The target is a mannose-6-phosphate isomerase-like protein of the cupin superfamily, from Rhizobium skierniewicense. The site spans strands and neighbouring loops, with charged side chains set among nonpolar ones, and the binder is an antibody Fv. All structures and binding outcomes here are computed, not measured.

Target sequence: MIIVAEEDMRREEATPHGKIGMSTAFRMTADIPNRTMEFRKRILHSGSAIGTHPIDHDEVYYVVSGEGEVHSNDQTSFLGAGMMAYLYSGDTVGIRQIGETPLELIISYPLANLVFD

Starting design: VH: EVQLVESGPALVKPTQTLTLTCSFSGFSLSTGAIFISWIRQPPGKALEWLALINANEDKNYITYSSSLKTRLTISKDTSKSQVVLTMTNMDPVDTATYYCARARFGSDDDYGILALWGRGTLVTVSS VL: QPVLTQPPSASGTPGQRVTISCSGSSSNIGIYAVSWYQQVPGTAPKLLIYGNDQRPSGVPDRFSGSKSATSASLAISGLQSEDEADYYCAALDDSSDVYSVFGGGTKLTVL

Predicted complex (target, then binder):
Amino acid sequence: MIIVAEEDMRREEATPHGKIGMSTAFRMTADIPNRTMEFRKRILHSGSAIGTHPIDHDEVYYVVSGEGEVHSNDQTSFLGAGMMAYLYSGDTVGIRQIGETPLELIISYPLANLVFD
Amino acid sequence: EVQLVESGPALVKPTQTLTLTCSFSGFSLSTGAIFISWIRQPPGKALEWLALINANEDKNYITYSSSLKTRLTISKDTSKSQVVLTMTNMDPVDTATYYCARARFGSDDDYGILALWGRGTLVTVSS
Amino acid sequence: QPVLTQPPSASGTPGQRVTISCSGSSSNIGIYAVSWYQQVPGTAPKLLIYGNDQRPSGVPDRFSGSKSATSASLAISGLQSEDEADYYCAALDDSSDVYSVFGGGTKLTVL
Repeated sequence: MIIVAEEDMRREEATPHGKIGMSTAFRMTADIPNRTMEFRKRILHSGSAIGTHPIDHDEVYYVVSGEGEVHSNDQTSFLGAGMMAYLYSGDTVGIRQIGETPLELIISYPLANLVFD
Repeated sequence: EVQLVESGPALVKPTQTLTLTCSFSGFSLSTGAIFISWIRQPPGKALEWLALINANEDKNYITYSSSLKTRLTISKDTSKSQVVLTMTNMDPVDTATYYCARARFGSDDDYGILALWGRGTLVTVSS
Repeated sequence: QPVLTQPPSASGTPGQRVTISCSGSSSNIGIYAVSWYQQVPGTAPKLLIYGNDQRPSGVPDRFSGSKSATSASLAISGLQSEDEADYYCAALDDSSDVYSVFGGGTKLTVL
């Protein structure tokens, strides 16, 4: 059993996939040996977004606080506190902060072996 | 066996359009997305990423290198397990080995992993 | 001009440890994981390292990768004559139009 506190993982950085503003990232599982899944927290500051990108795994966005607009391919939806978006492998996804407060997300997905034969 | 095979002309004249086909096989038991990318390498020079397509039937993701975007078109024929790259207005500087590869997207930070490469096809652009 | 900078050449003798550097910026290696590719002359590139330090199945454990700030390093321990090849680093760059920008390549010679 390994326990990680989010404060030990805090980093201020530009949002991924286009530098659409700033975020606070917590890569909670980054140092876990032999991990098979990722669990991350990211706070999107006002006006920021995770830019449009393809995913190669199923993925969830769960909103802890604030509001977002999530998209998957041609579909766009509101995502607020206590809501979760389930995103499918092969889709093109992203999420932007909306409203007056930062968007606090939990992001989780399985790690697959990326090299196949 | 998982394979990627490039095919197309070995010689193209300046101003002509190049058409390359990537035939892929052995992915049928793999779950998830099949992303196919094109990369080229001029003789004795560095690798250059060209384009990406989601090769799955009901997916529509395509992206191109910004410097070549106006000259490139990528498409797919899912019934033949093929991806096709078209490059217009060929010039001698476009002489290169052209590769197709399976791209993978690991975590949020780990993108554009070229996990499996074809053998490549040399395209010479000359009068 | 490659976005990622590598030394154009490196050399070592059998059994030595050799490192190959890859310099980037806050828009690429500072955010995104580094992959390394090996290209034996006359062949296609092969994935050697992904996720900064992960080896795909079939890559010997004498190959290792690391990243610090905006730079990455490939290390080869116990150098063998078969390691003579070109080595390319790659990462996503936030220009958003390309999912892999490559270094200029390093030609490794085993003496």

Binder residues carry HC or LC for the heavy or light chain, and residues without a prefix belong to the target. Numbering runs sequentially along each chain and follows no antibody scheme.

At the start, CDR-H3 supplies much of the interface. HC Arg104 forms a salt bridge with Asp56, HC Phe105 rests against Pro54 and Asp56, and HC Tyr111 lies on His17 and His53. HC Asp108 pairs with Arg40, and HC Asp109 with both Arg27 and Arg40. CDR-H2 meets Gly90 and Asp91, while the light chain reaches His17, Lys19, Pro54 and Leu114. Each variant is built on and compared with the working design, meaning the best so far.

The first variant combines HC Tyr111Ala with LC Ser26Asp and is predicted to bind about as well as the start. Alanine gives up the ring's packing against His17 and His53, and the new aspartate only grazes Lys19. Meanwhile LC Ser27 gains a hydrogen bond to Lys19 and LC Tyr32 meets Pro16, which may offset the loss. Neither mutation is kept.

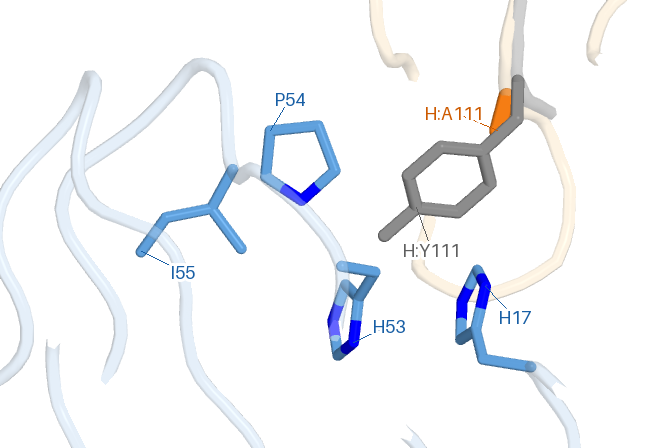
HC Tyr111Ala near His17, His53 and Pro54, with the old side chain gray, the new one orange and target residues blue. Dashes in these pictures mark polar contacts in a single prediction; a bond that most other predictions lack is treated as absent in the text.

With HC Tyr111Trp and LC Pro56Ala, predicted binding is essentially unchanged. The indole stays against His17, hydrogen-bonds to it, and trades His53 for Pro54, while the alanine loses a marginal contact with Val115. Both a smaller and a larger residue thus appear tolerated at HC 111, though each comes with a second mutation. The start remains the working design.

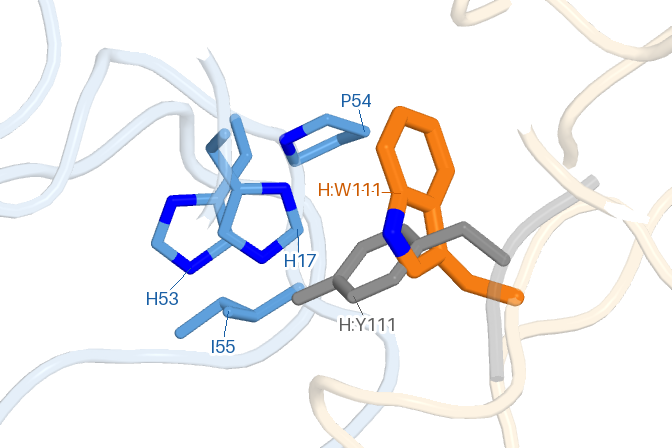
HC Tyr111Trp beside His17, His53, Pro54 and Ile55.

Pairing HC Ser107Asp with HC Asp109Leu gives a variant predicted to bind better. The acid at HC 107 keeps serine's packing against Tyr109, despite sitting near the like charge of Glu38. Leucine surrenders the salt bridges at HC 109 and leans on Arg27, while HC Asp108 picks up bridges to Arg27 and Arg42, and LC Asp94 forms one with Lys19. The net charge of CDR-H3 is unchanged, so the benefit plausibly comes from how its acids are placed around the arginines. Both mutations enter the working design.

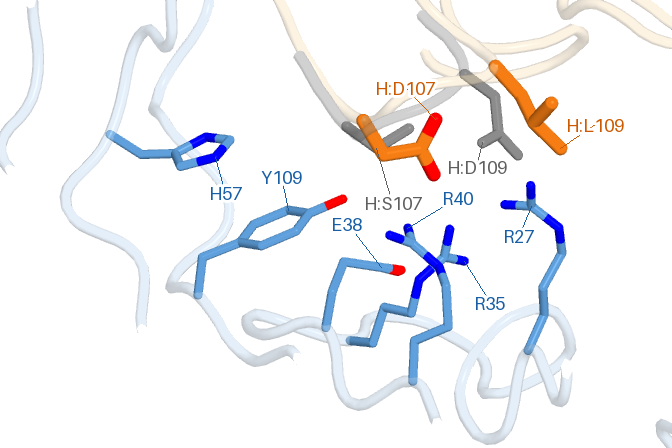
HC Ser107Asp and HC Asp109Leu among Arg27, Glu38, Arg40 and Tyr109.

HC Asp107Arg together with LC Ser57Thr is predicted to bind worse. Reversing the charge removes the like-charge pairing with Glu38 but creates another with Arg35, and the packing against Tyr109 disappears. The threonine, in CDR-L2, loses only a faint contact with Asp117. The arginine seems the likelier culprit, since Glu38 has basic neighbours, and both mutations are dropped.

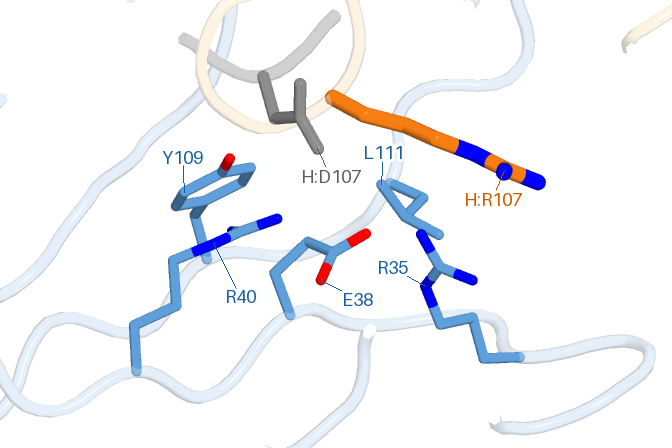
HC Asp107Arg with Arg35, Glu38, Arg40 and Tyr109.

Reverting one position, HC Asp107Ser, makes predicted binding worse. Serine still lies against Tyr109, but the pose shifts and HC Asp108 loses its bridge to Arg27. Because HC Leu109 stays in place, this isolates the aspartate and shows that it contributes in this background, perhaps by holding the loop in register with the arginines. The working design retains it.

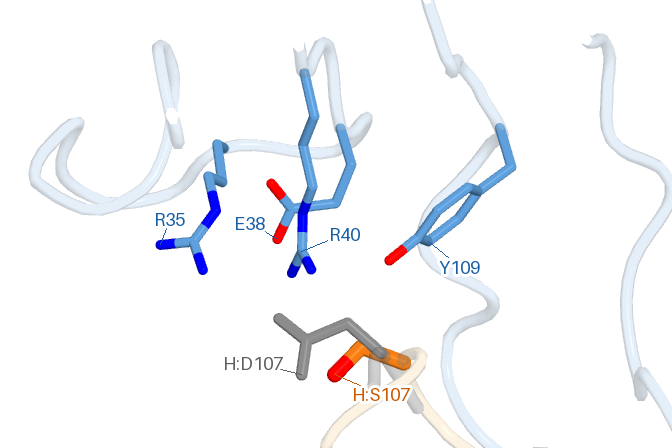
HC Asp107Ser near Arg35, Glu38, Arg40 and Tyr109.

The variant carrying HC Ile113Leu and HC Leu114Phe is predicted to bind far worse. Of the original CDR-H3 residues, only the isoleucine even brushes the target, at Leu114, and neither replacement makes a stable contact. Yet the binder shifts, breaking the HC Lys59 bridge to Asp91 and the hydrogen bond from HC Tyr111 to the Pro54 backbone. New salt bridges to Asp117 do not make up for the change. These positions may support the loop's shape, though direct contacts cannot establish that, and the pair is discarded.

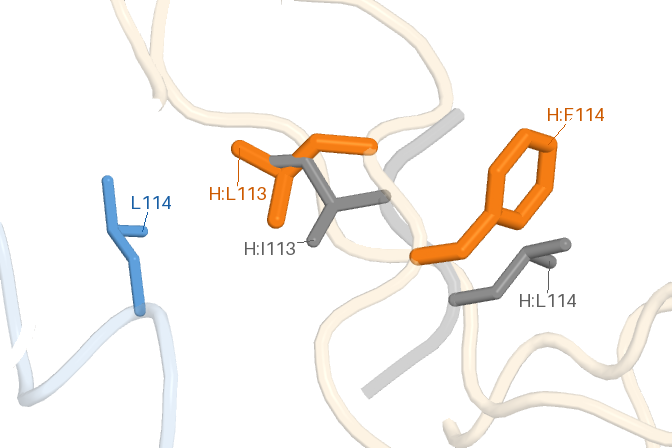
HC Ile113Leu and HC Leu114Phe beside the target's Leu114.

HC Phe105Ile, on its own, is predicted to bind worse. Isoleucine preserves both the packing against Asp56 and the main-chain hydrogen bond to it, so the local contacts do not explain the result. Farther away, HC Arg102 leaves Phe116 and LC Val98 leaves Pro54. A side chain branched so close to the backbone may sit awkwardly in this loop. The mutation is not kept.

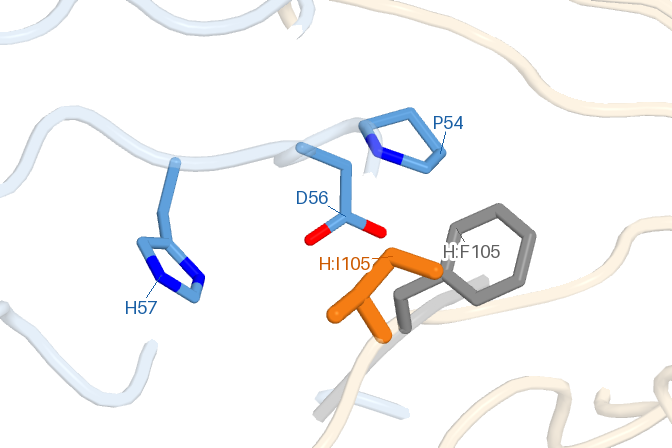
HC Phe105Ile next to Pro54, Asp56 and His57.

Combining HC Phe27Ile with HC Asp107Gln leads to worse predicted binding. In CDR-H1, isoleucine loses the ring's contact with Phe116. The neutral glutamine escapes the like charge of Glu38 but packs against Leu111 in place of Tyr109, and the LC Asp94 bridge to Lys19 also goes. Either mutation could be responsible, and neither is carried forward.

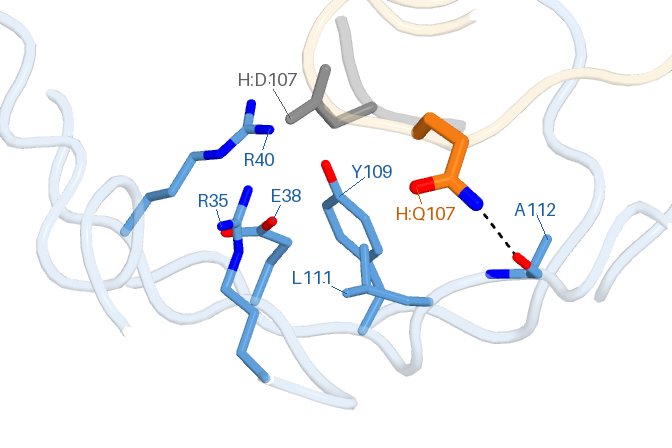
HC Asp107Gln among Glu38, Arg40, Tyr109 and Leu111.

With HC Phe105Met alone, the Fv is predicted to bind better. Where phenylalanine in the working design packs only against Asp56, methionine lies along Pro54, Ile55 and Asp56 and adds a backbone-to-backbone hydrogen bond with Asp56. A flexible, unbranched chain probably follows this loop more closely than either a rigid ring or isoleucine. Nearby, HC Asp107 now hydrogen-bonds to Tyr109, touches Leu111 and pairs with Arg40, although HC Asp108 lets go of Arg42. Methionine joins the working design.

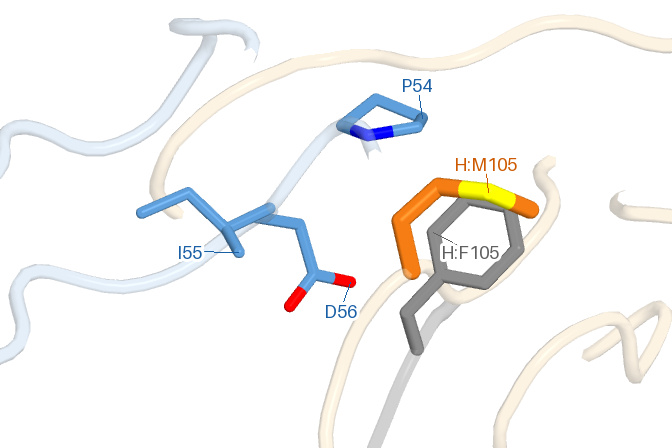
HC Phe105Met next to Pro54, Ile55 and Asp56.

In this new background, HC Asp107Ser is predicted to bind worse. The aspartate's salt bridge, hydrogen bond and packing give way to glancing contacts with Arg40 and Tyr109. The pose shifts, and HC Met105 loses its backbone pairing with Asp56, suggesting that the two positions support each other. The carboxylate apparently earns more than it costs beside Glu38, and it stays.

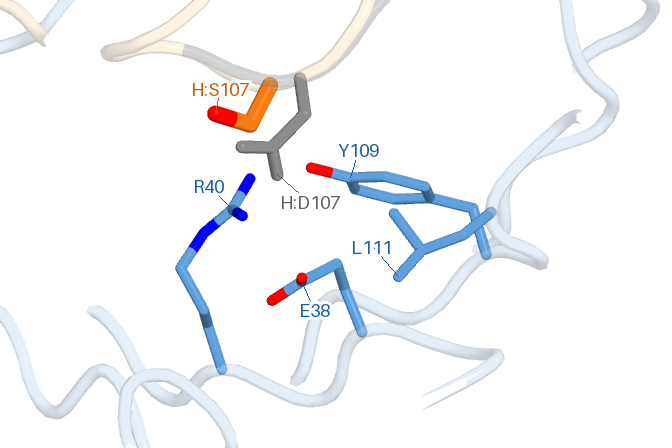
HC Asp107Ser with Glu38, Arg40, Tyr109 and Leu111.

Introducing HC Arg104Ile and HC Met105Asn together makes the predicted binding worse. Isoleucine keeps arginine's contact with Leu114 but cannot form its salt bridge to Asp56. The shorter, polar asparagine still touches Asp56, yet loses Pro54, Ile55 and the backbone pairing. HC Asp107 also loses its bonds to Arg40 and Tyr109. Both mutations remove plausible sources of binding, so the cost cannot be assigned to one, and both are set aside.

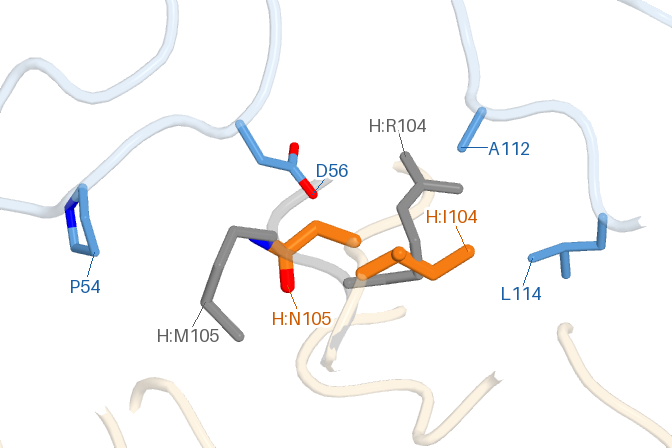
HC Arg104Ile and HC Met105Asn near Pro54, Asp56 and Leu114, with the old binder laid onto the new pose.

HC Asp108Asn with LC Ser57Thr is predicted to bind far worse. The amide is about the size of the acid, but exchanges salt bridges with Arg27 and Arg40 for a hydrogen bond to Arg40 and a contact with Pro16. LC Ser57, which in this working design packs against Val115 and pairs with the backbones of Leu114 and Phe116, becomes a threonine that hardly reaches Phe116. The whole pose moves. Lost charge is a reasonable explanation, though the light-chain change may share the blame. The working design is unchanged.

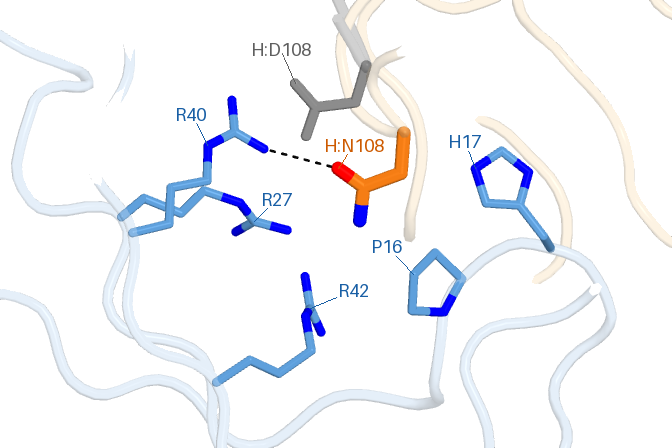
HC Asp108Asn among Pro16, Arg27, Arg40 and Arg42.

In CDR-H2, HC Tyr61Trp yields a variant predicted to bind worse. Either ring rests on Pro54, but with tryptophan, HC Phe35 and HC Asn54 lose their contacts with Gly90, and HC Lys59 loses its bridge to Asp91. The bulkier ring may push its neighbours away from that part of the target. Tyrosine is retained.

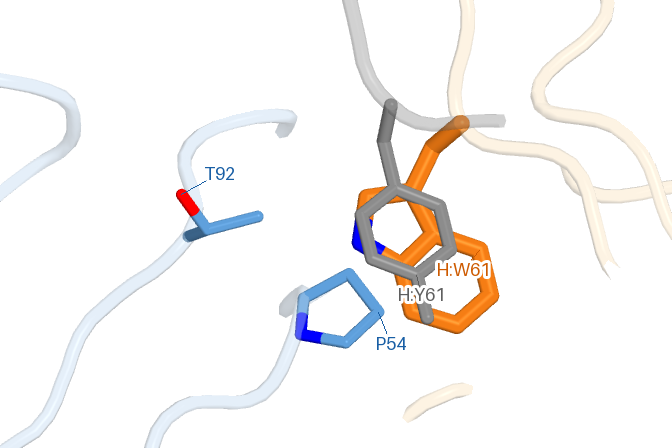
HC Tyr61Trp beside Pro54 and Thr92.

The variant with HC Gly32Ser and LC Ile31Ser is predicted to bind better. In CDR-H1, a glycine that only skims Asp56 and Ser89 becomes a serine hydrogen-bonded to the Asp56 backbone. In CDR-L1, an isoleucine at the edge of Lys19 becomes a serine hydrogen-bonded to that lysine. Small hydroxyl groups seem to suit these polar partners without disturbing other contacts. Their separate contributions are unknown, and both are carried forward.

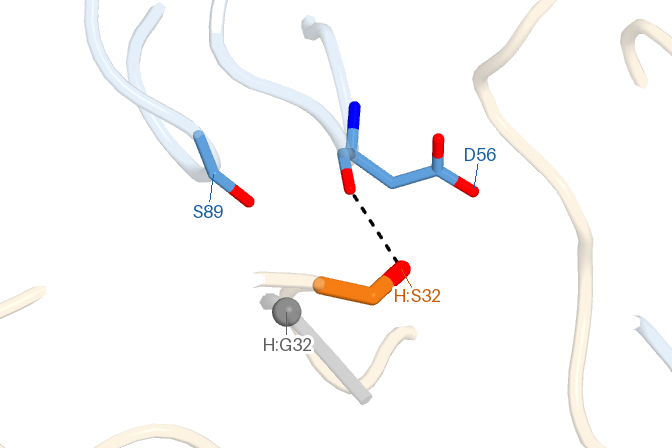
HC Gly32Ser near Asp56 and Ser89.

LC Ser26Asp, now tried alone, leaves predicted binding about the same. Like serine, aspartate makes only a fleeting contact with Lys19, and no salt bridge forms. An opposite charge in the vicinity apparently adds little unless it is positioned to pair. Serine stays.

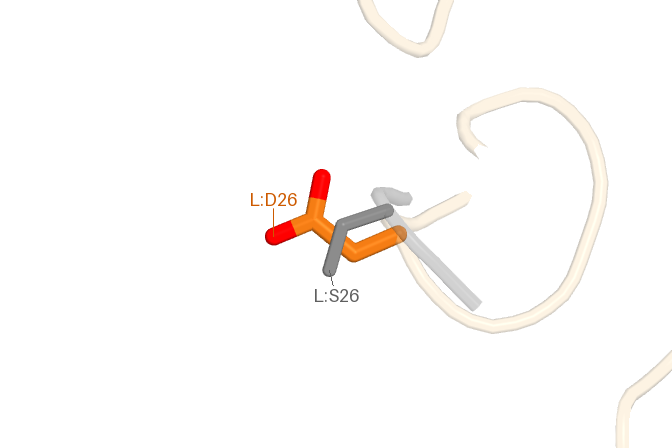
LC Ser26Asp, with no target residue close enough to be drawn.

The best design overall carries HC Gly32Ser, HC Phe105Met, HC Ser107Asp, HC Asp109Leu and LC Ile31Ser. It is predicted to bind far better than the start, and its interface is modelled with confidence.

Final design: VH: EVQLVESGPALVKPTQTLTLTCSFSGFSLSTSAIFISWIRQPPGKALEWLALINANEDKNYITYSSSLKTRLTISKDTSKSQVVLTMTNMDPVDTATYYCARARMGDDLDYGILALWGRGTLVTVSS VL: QPVLTQPPSASGTPGQRVTISCSGSSSNIGSYAVSWYQQVPGTAPKLLIYGNDQRPSGVPDRFSGSKSATSASLAISGLQSEDEADYYCAALDDSSDVYSVFGGGTKLTVL

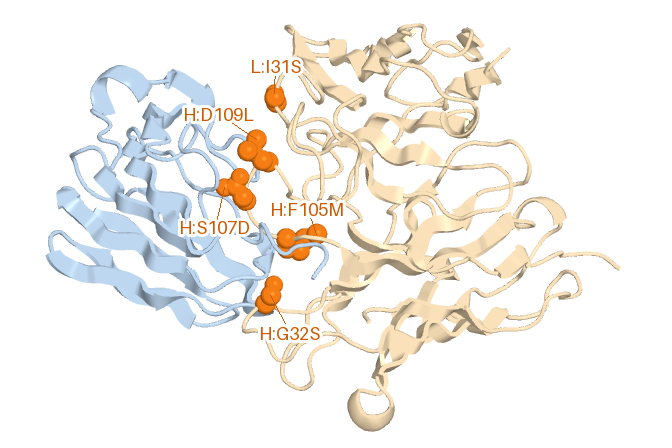
The final complex, with the target pale blue, the binder pale orange and side chains that differ from the start as orange spheres.

Against this target, the predictions favor a CDR-H3 that presents acids to the basic strands and fits closely along Pro54 to Asp56. That means aspartate at HC 107 for Arg40 and Tyr109, and flexible, nonpolar methionine at HC 105, both supported by single mutations. Paired mutations also point to keeping aspartate at HC 108 for Arg27 and Arg40, and arginine at HC 104 for Asp56. HC 109 need not be acidic, and its leucine has no steady contact in the final model, while HC 111 appears tolerant of size.

Around that core, the predictions favor small hydrogen-bonding residues at HC 32 and LC 31, and tyrosine at HC 61, which leaves the Gly90 and Asp91 contacts intact. They disfavor neutral or positive replacements at HC 107, isoleucine at HC 105 and tryptophan at HC 61, and probably asparagine at HC 105 or HC 108. They also argue for leaving HC Ile113 and HC Leu114 alone, since changing that pair carries a large predicted cost even though it scarcely meets the target.